Biochemist: The target is the gamma-glutamylcyclotransferase family protein ytfP: MRIFVYGSLRTKQGNSHWMTNALLLGEYSIDNYQLYSLGHYPGAVPGNGTVHGEVYRIDNATLAELDALRTRGGEYARQLIQTPYGSAWMYVYQRPVEGLTLIESGNWLDRDQY

The starting antibody Fv is: VH: QVQLQESGPGLVKPSETLSLTCTVSGFSVSSAELHWVRQAPGKGLEWLGVIYILGFTRYNTPFTSRLTISVDTSKNQFSLKLSSVTAADTAVYYCARNQWDAFDHWGQGTLVTVSS VL: EIVLTQSPDFQSVTPKEKVTITCRASQSVYNVLHWYQQKPDQSPKLLIKHASELHSGIPSRFSGSGSGTDFTLTINSLEAEDAATYYCQQSFNTPLTFGQGTKLEIK

Here is the predicted structure of the unmutated complex.
């Protein structure tokens, strides 16, 4: 089971402790998504852009914990994407982005420039 | 041109260690997921295990205590060691590259016979 | 472990006919299901990836369909060179698994 993470779950980001038993497979940038800032968290939505992230191998227990973290209240939904490392789950933001800051680079690490 | 080629002894005695090397060209062993798959004579394909780009491994359950997959970056090779072999380990052994979930390139295969 | 069951095990076919081979997964693999062709004394050759995507260099008479648990490989106009064993394979979860194979022979 694989996951693509583009925000706080990434290496050395605020929620990376959830990934303690995960196996990093490599970096990947997905096209046809745009990255918005929600403040302390990013949201990726379909759009004309690129989002930068990391692909991890995880177990089912970790996936269930991340689902509880990310999908409570309907803010994110899992979508299966293709990567060079294999198919991976991506948490796609489900709410309107009007008025939110667009991170044009697609990289959450650049959020302070916007 | 992406190529993979298996090499190693074709005959191994019972209880000894089967050791194979896969030599790759057209890509770096450090840039792809590399797998071993085997096929007993007249039988189907059986996945043995993988070495990931960053060097982690995962093995199929029956092999977790006997199988080692490793990489030699300087020679652009990766290898298989299967200890304590029996006649049930007689098979054609393939190395393969996996990208985008699929085995897009395979070696030619090498027959290993386990016999006294 | 995800078990893949192919049907039929064997099929004897006439050139230019349409051939259908099925693969059923014991649990959903979404679209992470691939098809390979293996001729005698050769390594497997990738035909179809992600259920329906034709691999580069593969003739357009090959197609794939399905998702979840039920998948189909179709050869729309069989040629003599298509006599081979066909395998489905899932990469959704480890261990990676193959179907038992479907052998096609020419009448």
């Amino acid at each position: 089971m694989r996951i693509f993470v583009y925000g706080s779950l990434r290496t050395k980001q605020g929620n990376s402790h959830w990934m303690t038993n995960a196996l990093l497979l490599g970096e990947y940038s997905i096209d046809n998504y745009q990255l918005y800032s929600l403040g302390h968290y990013p949201g990726a939505v379909p759009g004309n852009g690129t989002v930068h992230g990391e692909v991890y191998r995880i177990d089912n227990a970790t996936l269930a914990e991340l689902d509880a973290l990310r999908t409570r209240g309907g803010e994110y939904a899992r979508q299966l994407i293709q990567t060079p490392y294999g198919s991976a789950w991506m948490y796609v933001y489900q709410r309107p982005v009007e008025g939110l800051t667009l991170i044009e680079s697609g990289n959450w690490l650049d959020r302070d420039q916007y | 041109q992406v190529q993979l080629q298996e090499s190693g002894p074709g005959l191994v005695k019972p209880s000894e260690t089967l050791s194979l090397t896969c030599t790759v060209s057209g890509f770096s062993v450090s840039s792809a997921e590399l797998h071993w798959v085997r096929q007993a004579p007249g039988k189907g394909l059986e996945w043995l295990g993988v070495i990931y780009i960053l060097g982690f491994t995962r093995y199929n359950t029956p092999f977790t205590s006997r199988l080692t997959i490793s990489v030699d970056t300087s020679k652009n090779q990766f290898s298989l060691k299967l200890s304590s072999v029996t006649a049930a380990d007689t098979a054609v052994y393939y190395c393969a590259r996996n990208q985008w979930d699929a085995f897009d390139h395979w070696g030619q295969g090498t027959l290993v016979t386990v016999s006294s | 472990e995800i078990v893949l069951t192919q049907s039929p095990d064997f099929q004897s076919v006439t050139p230019k006919e349409k051939v259908t081979i099925t693969c059923r997964a014991s649990q959903s693999v979404y679209n992470v299901l691939h098809w390979y062709q293996q001729k005698p004394d050769q390594s497997p050759k990738l035909l179809i990836k992600h259920a329906s995507e034709l691999h580069s260099g593969i003739p357009s008479r090959f197609s794939g369909s399905g998702s979840g648990t039920d998948f189909t490989l179709t050869i729309n106009s069989l040629e003599a060179e298509d006599a081979a064993t066909y395998y489905c394979q899932q990469s959704f979860n480890t261990p990676l698994t193959f179907g038992q194979g479907t052998k096609l022979e020419i009448k």

All structures and binding outcomes here come from prediction, and none has been measured.

With each chain numbered sequentially, what does VL H50Y do?

Structural biologist: VL H50, in CDR-L2, rests against target Q82. With tyrosine, predicted affinity is lower than for the starting design. No reliable pose emerges, but the larger ring may fit poorly there.

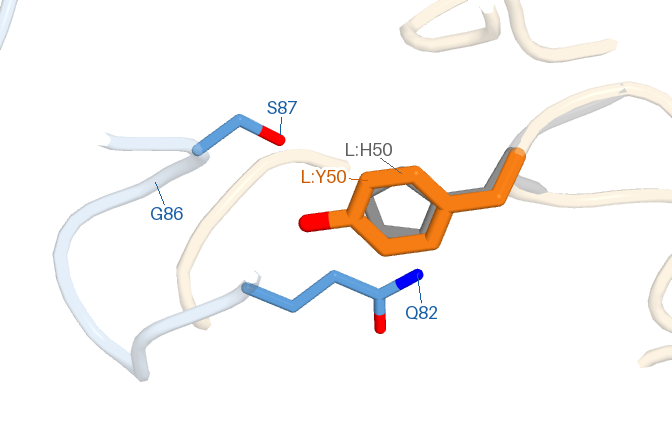
VL H50Y beside target Q82, G86 and S87, with the old side chain gray, the new one orange and target residues blue. Only one of the repeated predictions is pictured each time, with dashes for its possible hydrogen bonds; the text counts only contacts that most of the models share.

Biochemist: What about VH L54I?

Structural biologist: This CDR-H2 leucine lies against target L24. The mutant is predicted to bind worse. Both side chains are hydrophobic, so isoleucine's branching nearer the backbone may be the problem.

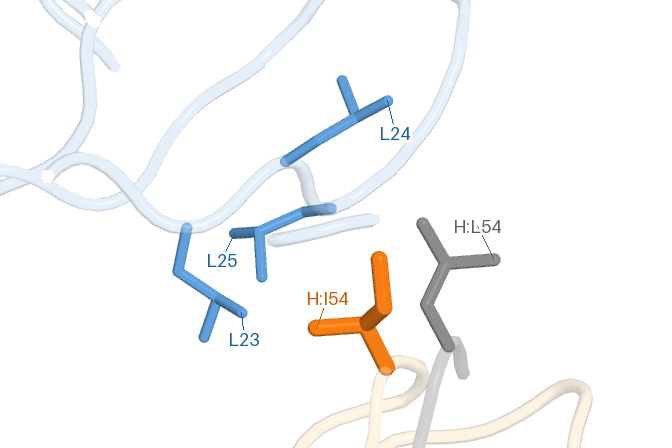
VH L54I with target L23, L24 and L25.

Biochemist: And VH F56Y/VL N93V?

Structural biologist: VH F56 in CDR-H2 contacts target L23, while VL N93 in CDR-L3 hydrogen-bonds to the backbone of target M1. Predicted binding is weaker. Valine's side chain cannot form hydrogen bonds, though either substitution could be responsible.

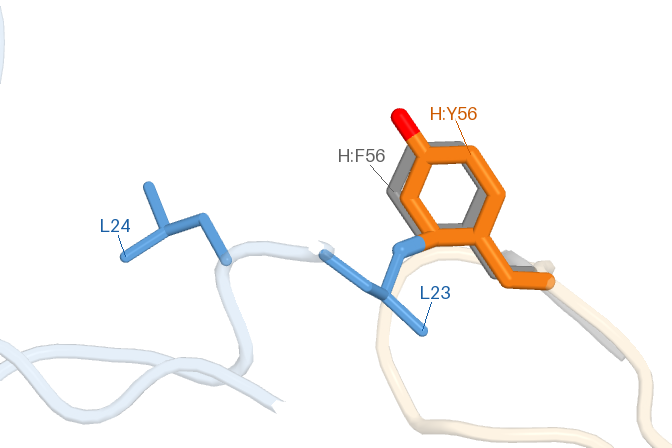
VH F56Y near target L23 and L24.

Biochemist: How does VH R58D/W100L fare?

Structural biologist: VH R58 in CDR-H2 sits against target R57, another positive charge. VH W100 in CDR-H3 covers target Y28, Q82, T83 and P84, with a backbone-to-backbone hydrogen bond to P84. The pair is expected to hurt. Leucine probably cannot match tryptophan's broad surface, but this mutant doesn't separate the two effects.

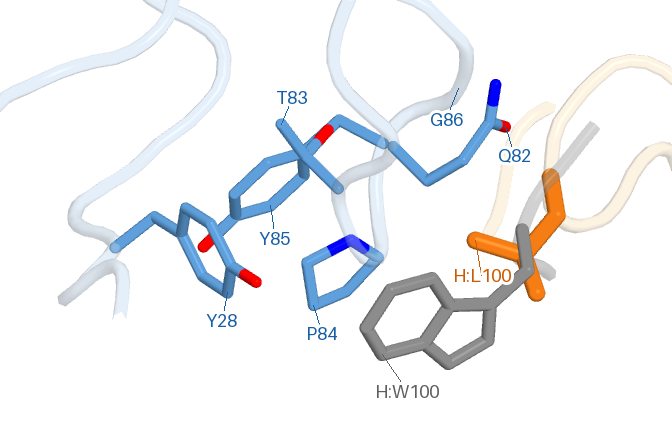
VH W100L with target Y28 and Q82 through G86.

Biochemist: What happens with VH D101S?

Structural biologist: This CDR-H3 aspartate forms a salt bridge with target R2, touches target G86 and S87, and hydrogen-bonds to both the backbone and side chain of S87. Predicted affinity is lower. Serine is shorter and neutral, so it likely cannot sustain that network.

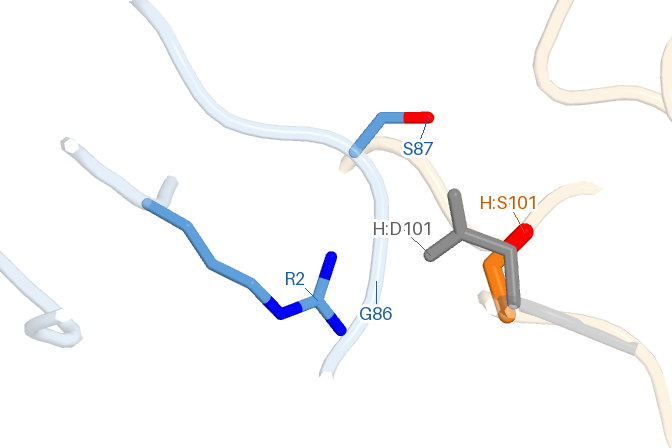
VH D101S beside target R2, G86 and S87.

Biochemist: And VL N31W?

Structural biologist: VL N31, in CDR-L1, only grazes target L80 and Q82. Tryptophan is expected to hurt. The model cannot place this mutant with confidence, and those faint contacts don't explain the loss.

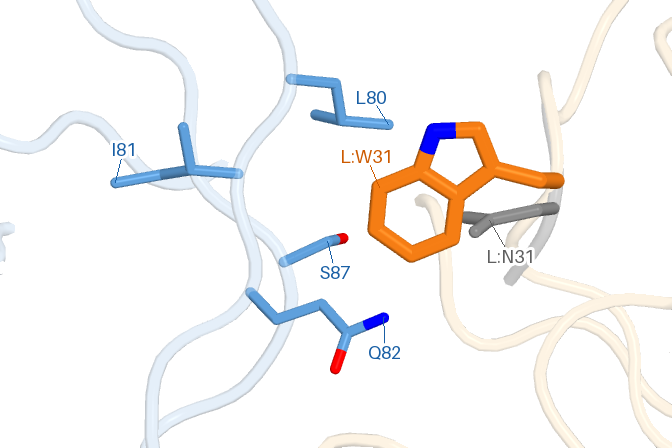
VL N31W near target L80, I81, Q82 and S87.

Biochemist: What about VH E33L/W100Y?

Structural biologist: VH E33 in CDR-H1 brushes target Y85, and VH W100 spans the patch around target Y28 and P84. This mutant is predicted to bind worse, so the starting design remains the running best. A smaller aromatic ring may not suffice, although losing the glutamate could also matter.

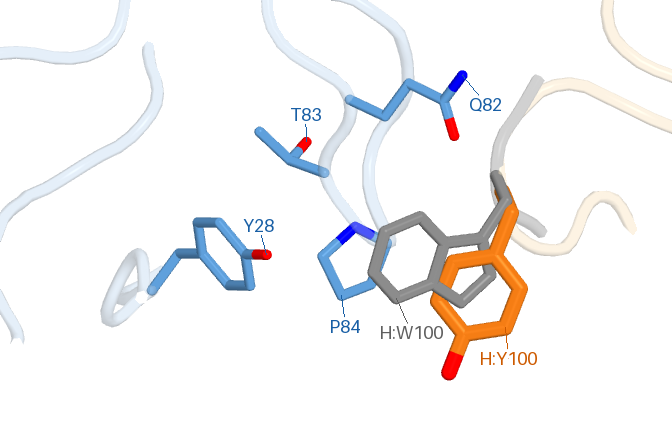
VH W100Y with target Y28, Q82, T83 and P84.

Biochemist: How about VH F56G/VL F92Y?

Structural biologist: VH F56 leans on target L23, and VL F92, in CDR-L3, on target M1. Predicted binding is much stronger, and both substitutions enter the running best. VL Y92 keeps the M1 contact and adds packing and a hydrogen bond with target W89, while VH G56 hardly reaches L23. Elsewhere, VL N93 now packs against target M1, and VH R58 no longer holds its charge close to target R57. The added bond and reduced repulsion may both contribute, so neither substitution gets sole credit.

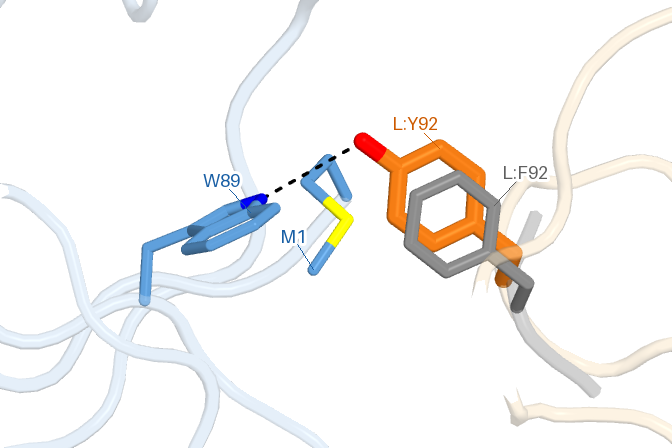
VL F92Y beside target M1 and W89.

Biochemist: From there, what does VL E53Y/N93Y do?

Structural biologist: VL E53 in CDR-L2 skims target Q82, and VL N93 both touches and hydrogen-bonds to target M1. Predicted affinity is far lower, with no dependable pose. A bulky ring might disrupt the M1 contact, though the other tyrosine cannot be excluded.

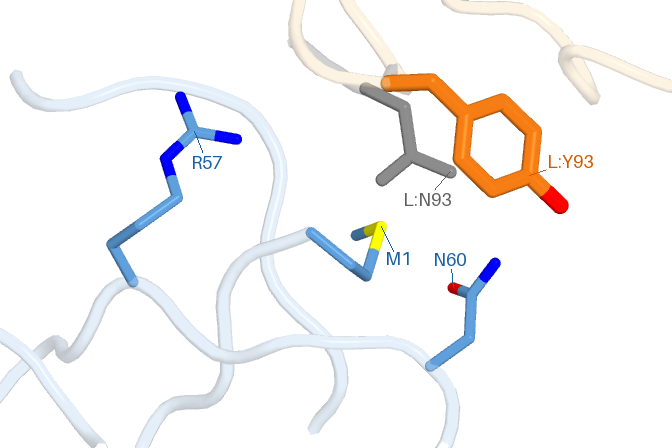
VL N93Y near target M1, R57 and N60.

Biochemist: And VH A32Y/VL Y92F?

Structural biologist: VH A32 in CDR-H1 has no consistent target contact, whereas VL Y92 engages target M1 and W89. The mutant is predicted to bind much worse. Phenylalanine lacks the hydroxyl for bonding to W89, a plausible cause, but added bulk at VH 32 could also disturb its loop.

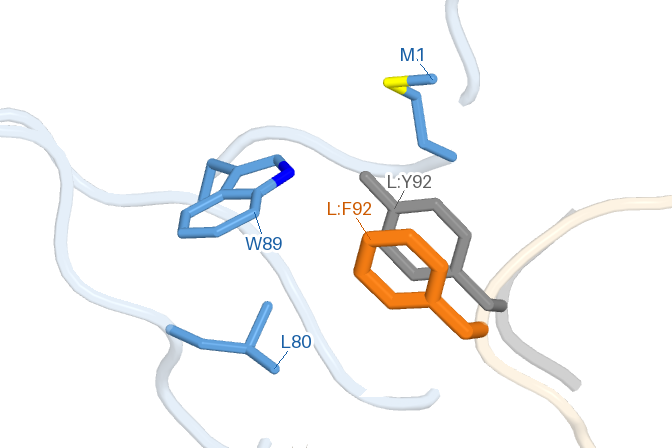
VL Y92F with target M1, L80 and W89.

Biochemist: What about VH L54R/VL Y92D?

Structural biologist: In the running best, VH L54 nestles against target L24 and L25, and VL Y92 against target M1 and W89. Predicted binding is far weaker. Both substitutions put charges beside hydrophobic residues, which is probably costly at either site.

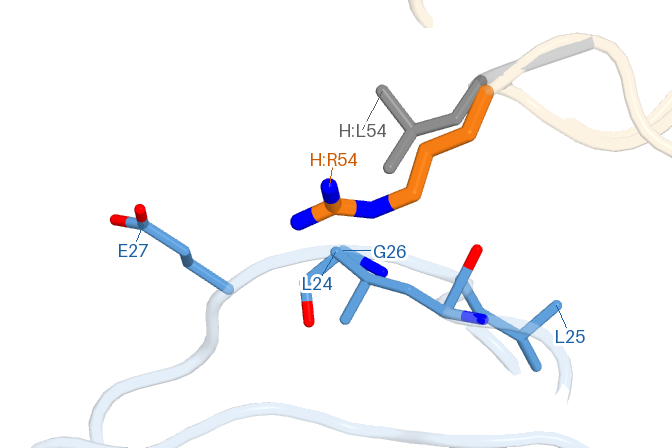
VH L54R beside target L24, L25, G26 and E27.

Biochemist: How does VL H50A compare?

Structural biologist: The histidine still meets target Q82. Alanine is expected to hurt considerably. Since tyrosine also fares worse, this spot seems to suit histidine's particular size or polarity.

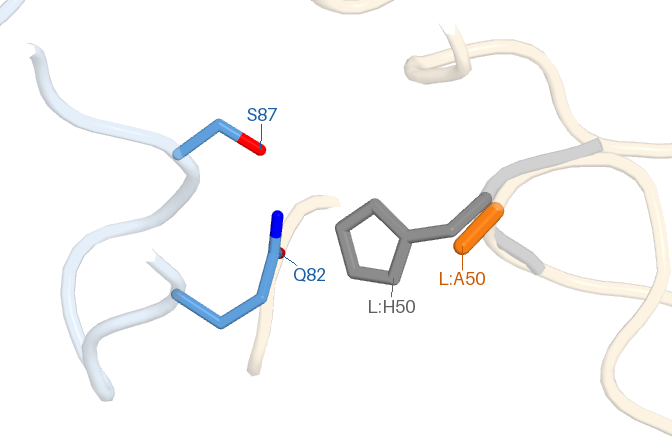
VL H50A near target Q82 and S87.

Biochemist: And VH I53W/VL H50N?

Structural biologist: VH I53 in CDR-H2 contacts target Y85, and VL H50 contacts target Q82. Predicted affinity is much lower. That fits a preference for histidine, but tryptophan might also crowd Y85.

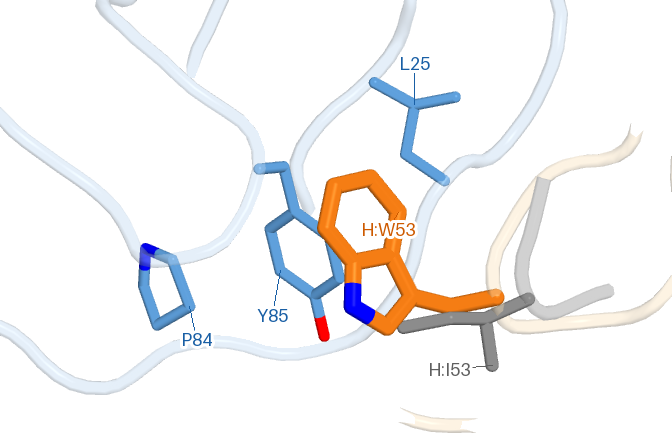
VH I53W with target L25, P84 and Y85.

Biochemist: What does VL Y92G do alone?

Structural biologist: It removes the side chain that lies against target M1 and hydrogen-bonds to target W89. The mutant is predicted to bind far worse. This points to the tyrosine's importance, without distinguishing lost packing, a lost bond and a looser loop.

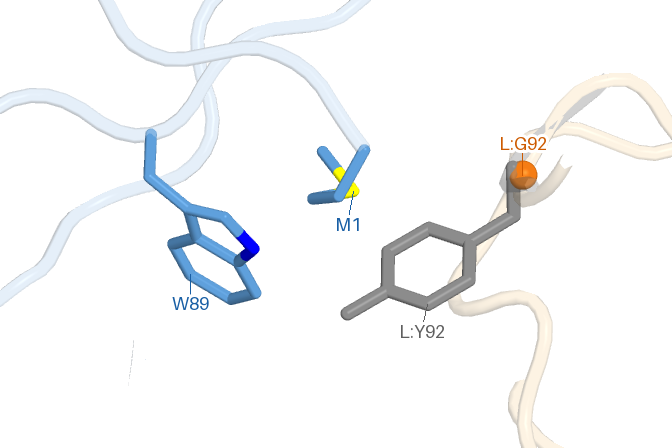
VL Y92G beside target M1 and W89.

Biochemist: What about VH D101S on this running best?

Structural biologist: The aspartate has the same links to target R2, G86 and S87 as before. Predicted binding is much weaker. A loss in both backgrounds suggests that serine's hydroxyl cannot stand in for the carboxylate.

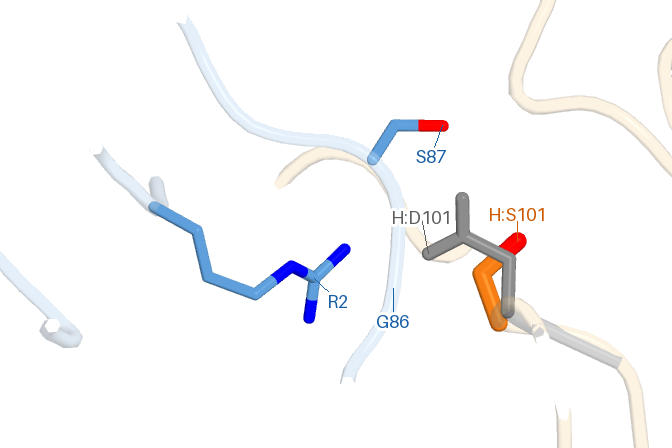
VH D101S with target R2, G86 and S87.

Biochemist: And VH D101Y/VL N93F?

Structural biologist: VH D101 bonds to target R2 and S87, and VL N93 to the backbone of target M1. The pair is expected to hurt greatly, leaving the running best unchanged. No trustworthy pose results, but aromatic rings presumably cannot reproduce those polar contacts.

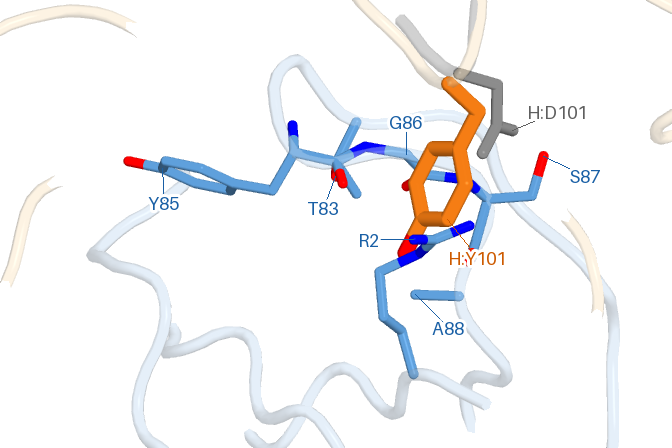
VH D101Y near target R2, T83 and Y85 through A88.

Biochemist: How does VL N93D fare?

Structural biologist: The asparagine sits against target M1 and hydrogen-bonds to its backbone. With aspartate, predicted affinity is higher, and this becomes the running best. VL D93 keeps both contacts and adds a salt bridge with target R57. Its similar shape likely preserves the fit while supplying a complementary charge.

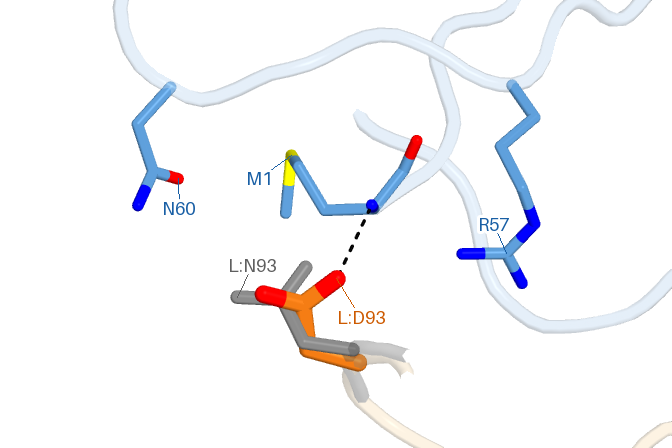
VL N93D beside target M1, R57 and N60.

Biochemist: And VH R58D by itself?

Structural biologist: By now, VH R58 makes only glancing contact with target L23 and R57. The mutant is predicted to bind better, and the substitution is kept. VH D58 forms a salt bridge with target R57, which loses its bridge to VL D93 and its hydrogen bond to VH Y52. VL Y92 gains a backbone hydrogen bond with target R2. The new charge pairing apparently helps outweigh those losses. This also suggests that W100L caused the loss in VH R58D/W100L, although the background differs.

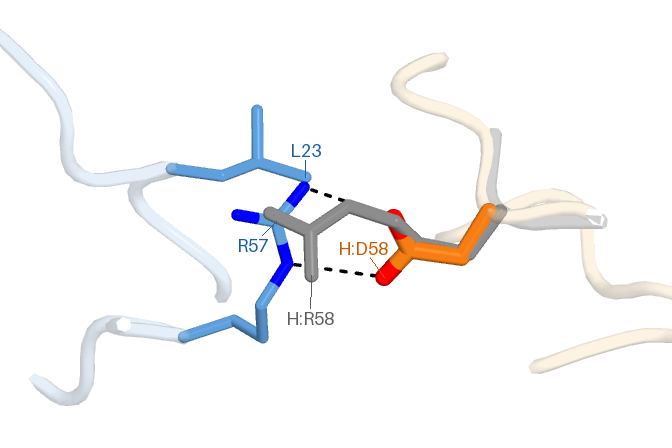
VH R58D with target L23 and R57.

Biochemist: Which design ranks highest overall?

Structural biologist: The one carrying VH F56G/R58D and VL F92Y/N93D. It has a confidently modelled interface and is predicted to bind far better than the start: VH: QVQLQESGPGLVKPSETLSLTCTVSGFSVSSAELHWVRQAPGKGLEWLGVIYILGGTDYNTPFTSRLTISVDTSKNQFSLKLSSVTAADTAVYYCARNQWDAFDHWGQGTLVTVSS VL: EIVLTQSPDFQSVTPKEKVTITCRASQSVYNVLHWYQQKPDQSPKLLIKHASELHSGIPSRFSGSGSGTDFTLTINSLEAEDAATYYCQQSYDTPLTFGQGTKLEIK

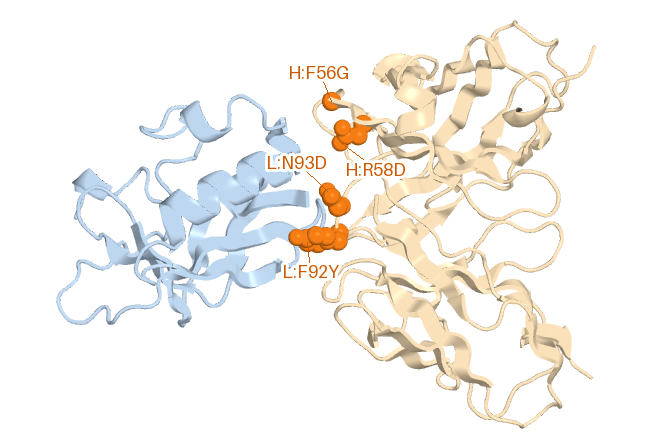
The whole final complex, with the target pale blue, the binder pale orange and side chains that differ from the start as orange spheres.

Biochemist: So what does this target want from a binder?

Structural biologist: The predictions favor hydrophobic and aromatic packing across its strands and the T83 to G86 loop, with acidic side chains facing its arginines. In CDR-H3, that means aspartate at VH 101 for target R2 and S87, and probably tryptophan at VH 100 over target Y28 and Q82 through P84, though it is only replaced in double mutants.

In VL, they favor tyrosine at 92 against target M1 and W89, aspartate at 93 beside target M1, and histidine at 50 against target Q82. Target R57 is best matched by aspartate at VH 58, and target L24 and L25 by leucine at VH 54. Glycine at VH 56 is compatible, but its own contribution is unresolved. VH Y52 and I53 and VL Y30 and V32 add packing, though no single substitution tests them.

The predictions argue against removing the charge at VH 101, stripping the ring from VL 92, resizing VL 50, using isoleucine at VH 54 or putting tryptophan at VL 31. They also disfavor a positive charge facing target R57 and, less certainly, charges on the hydrophobic patches or hydrophobic and aromatic side chains at VL 93.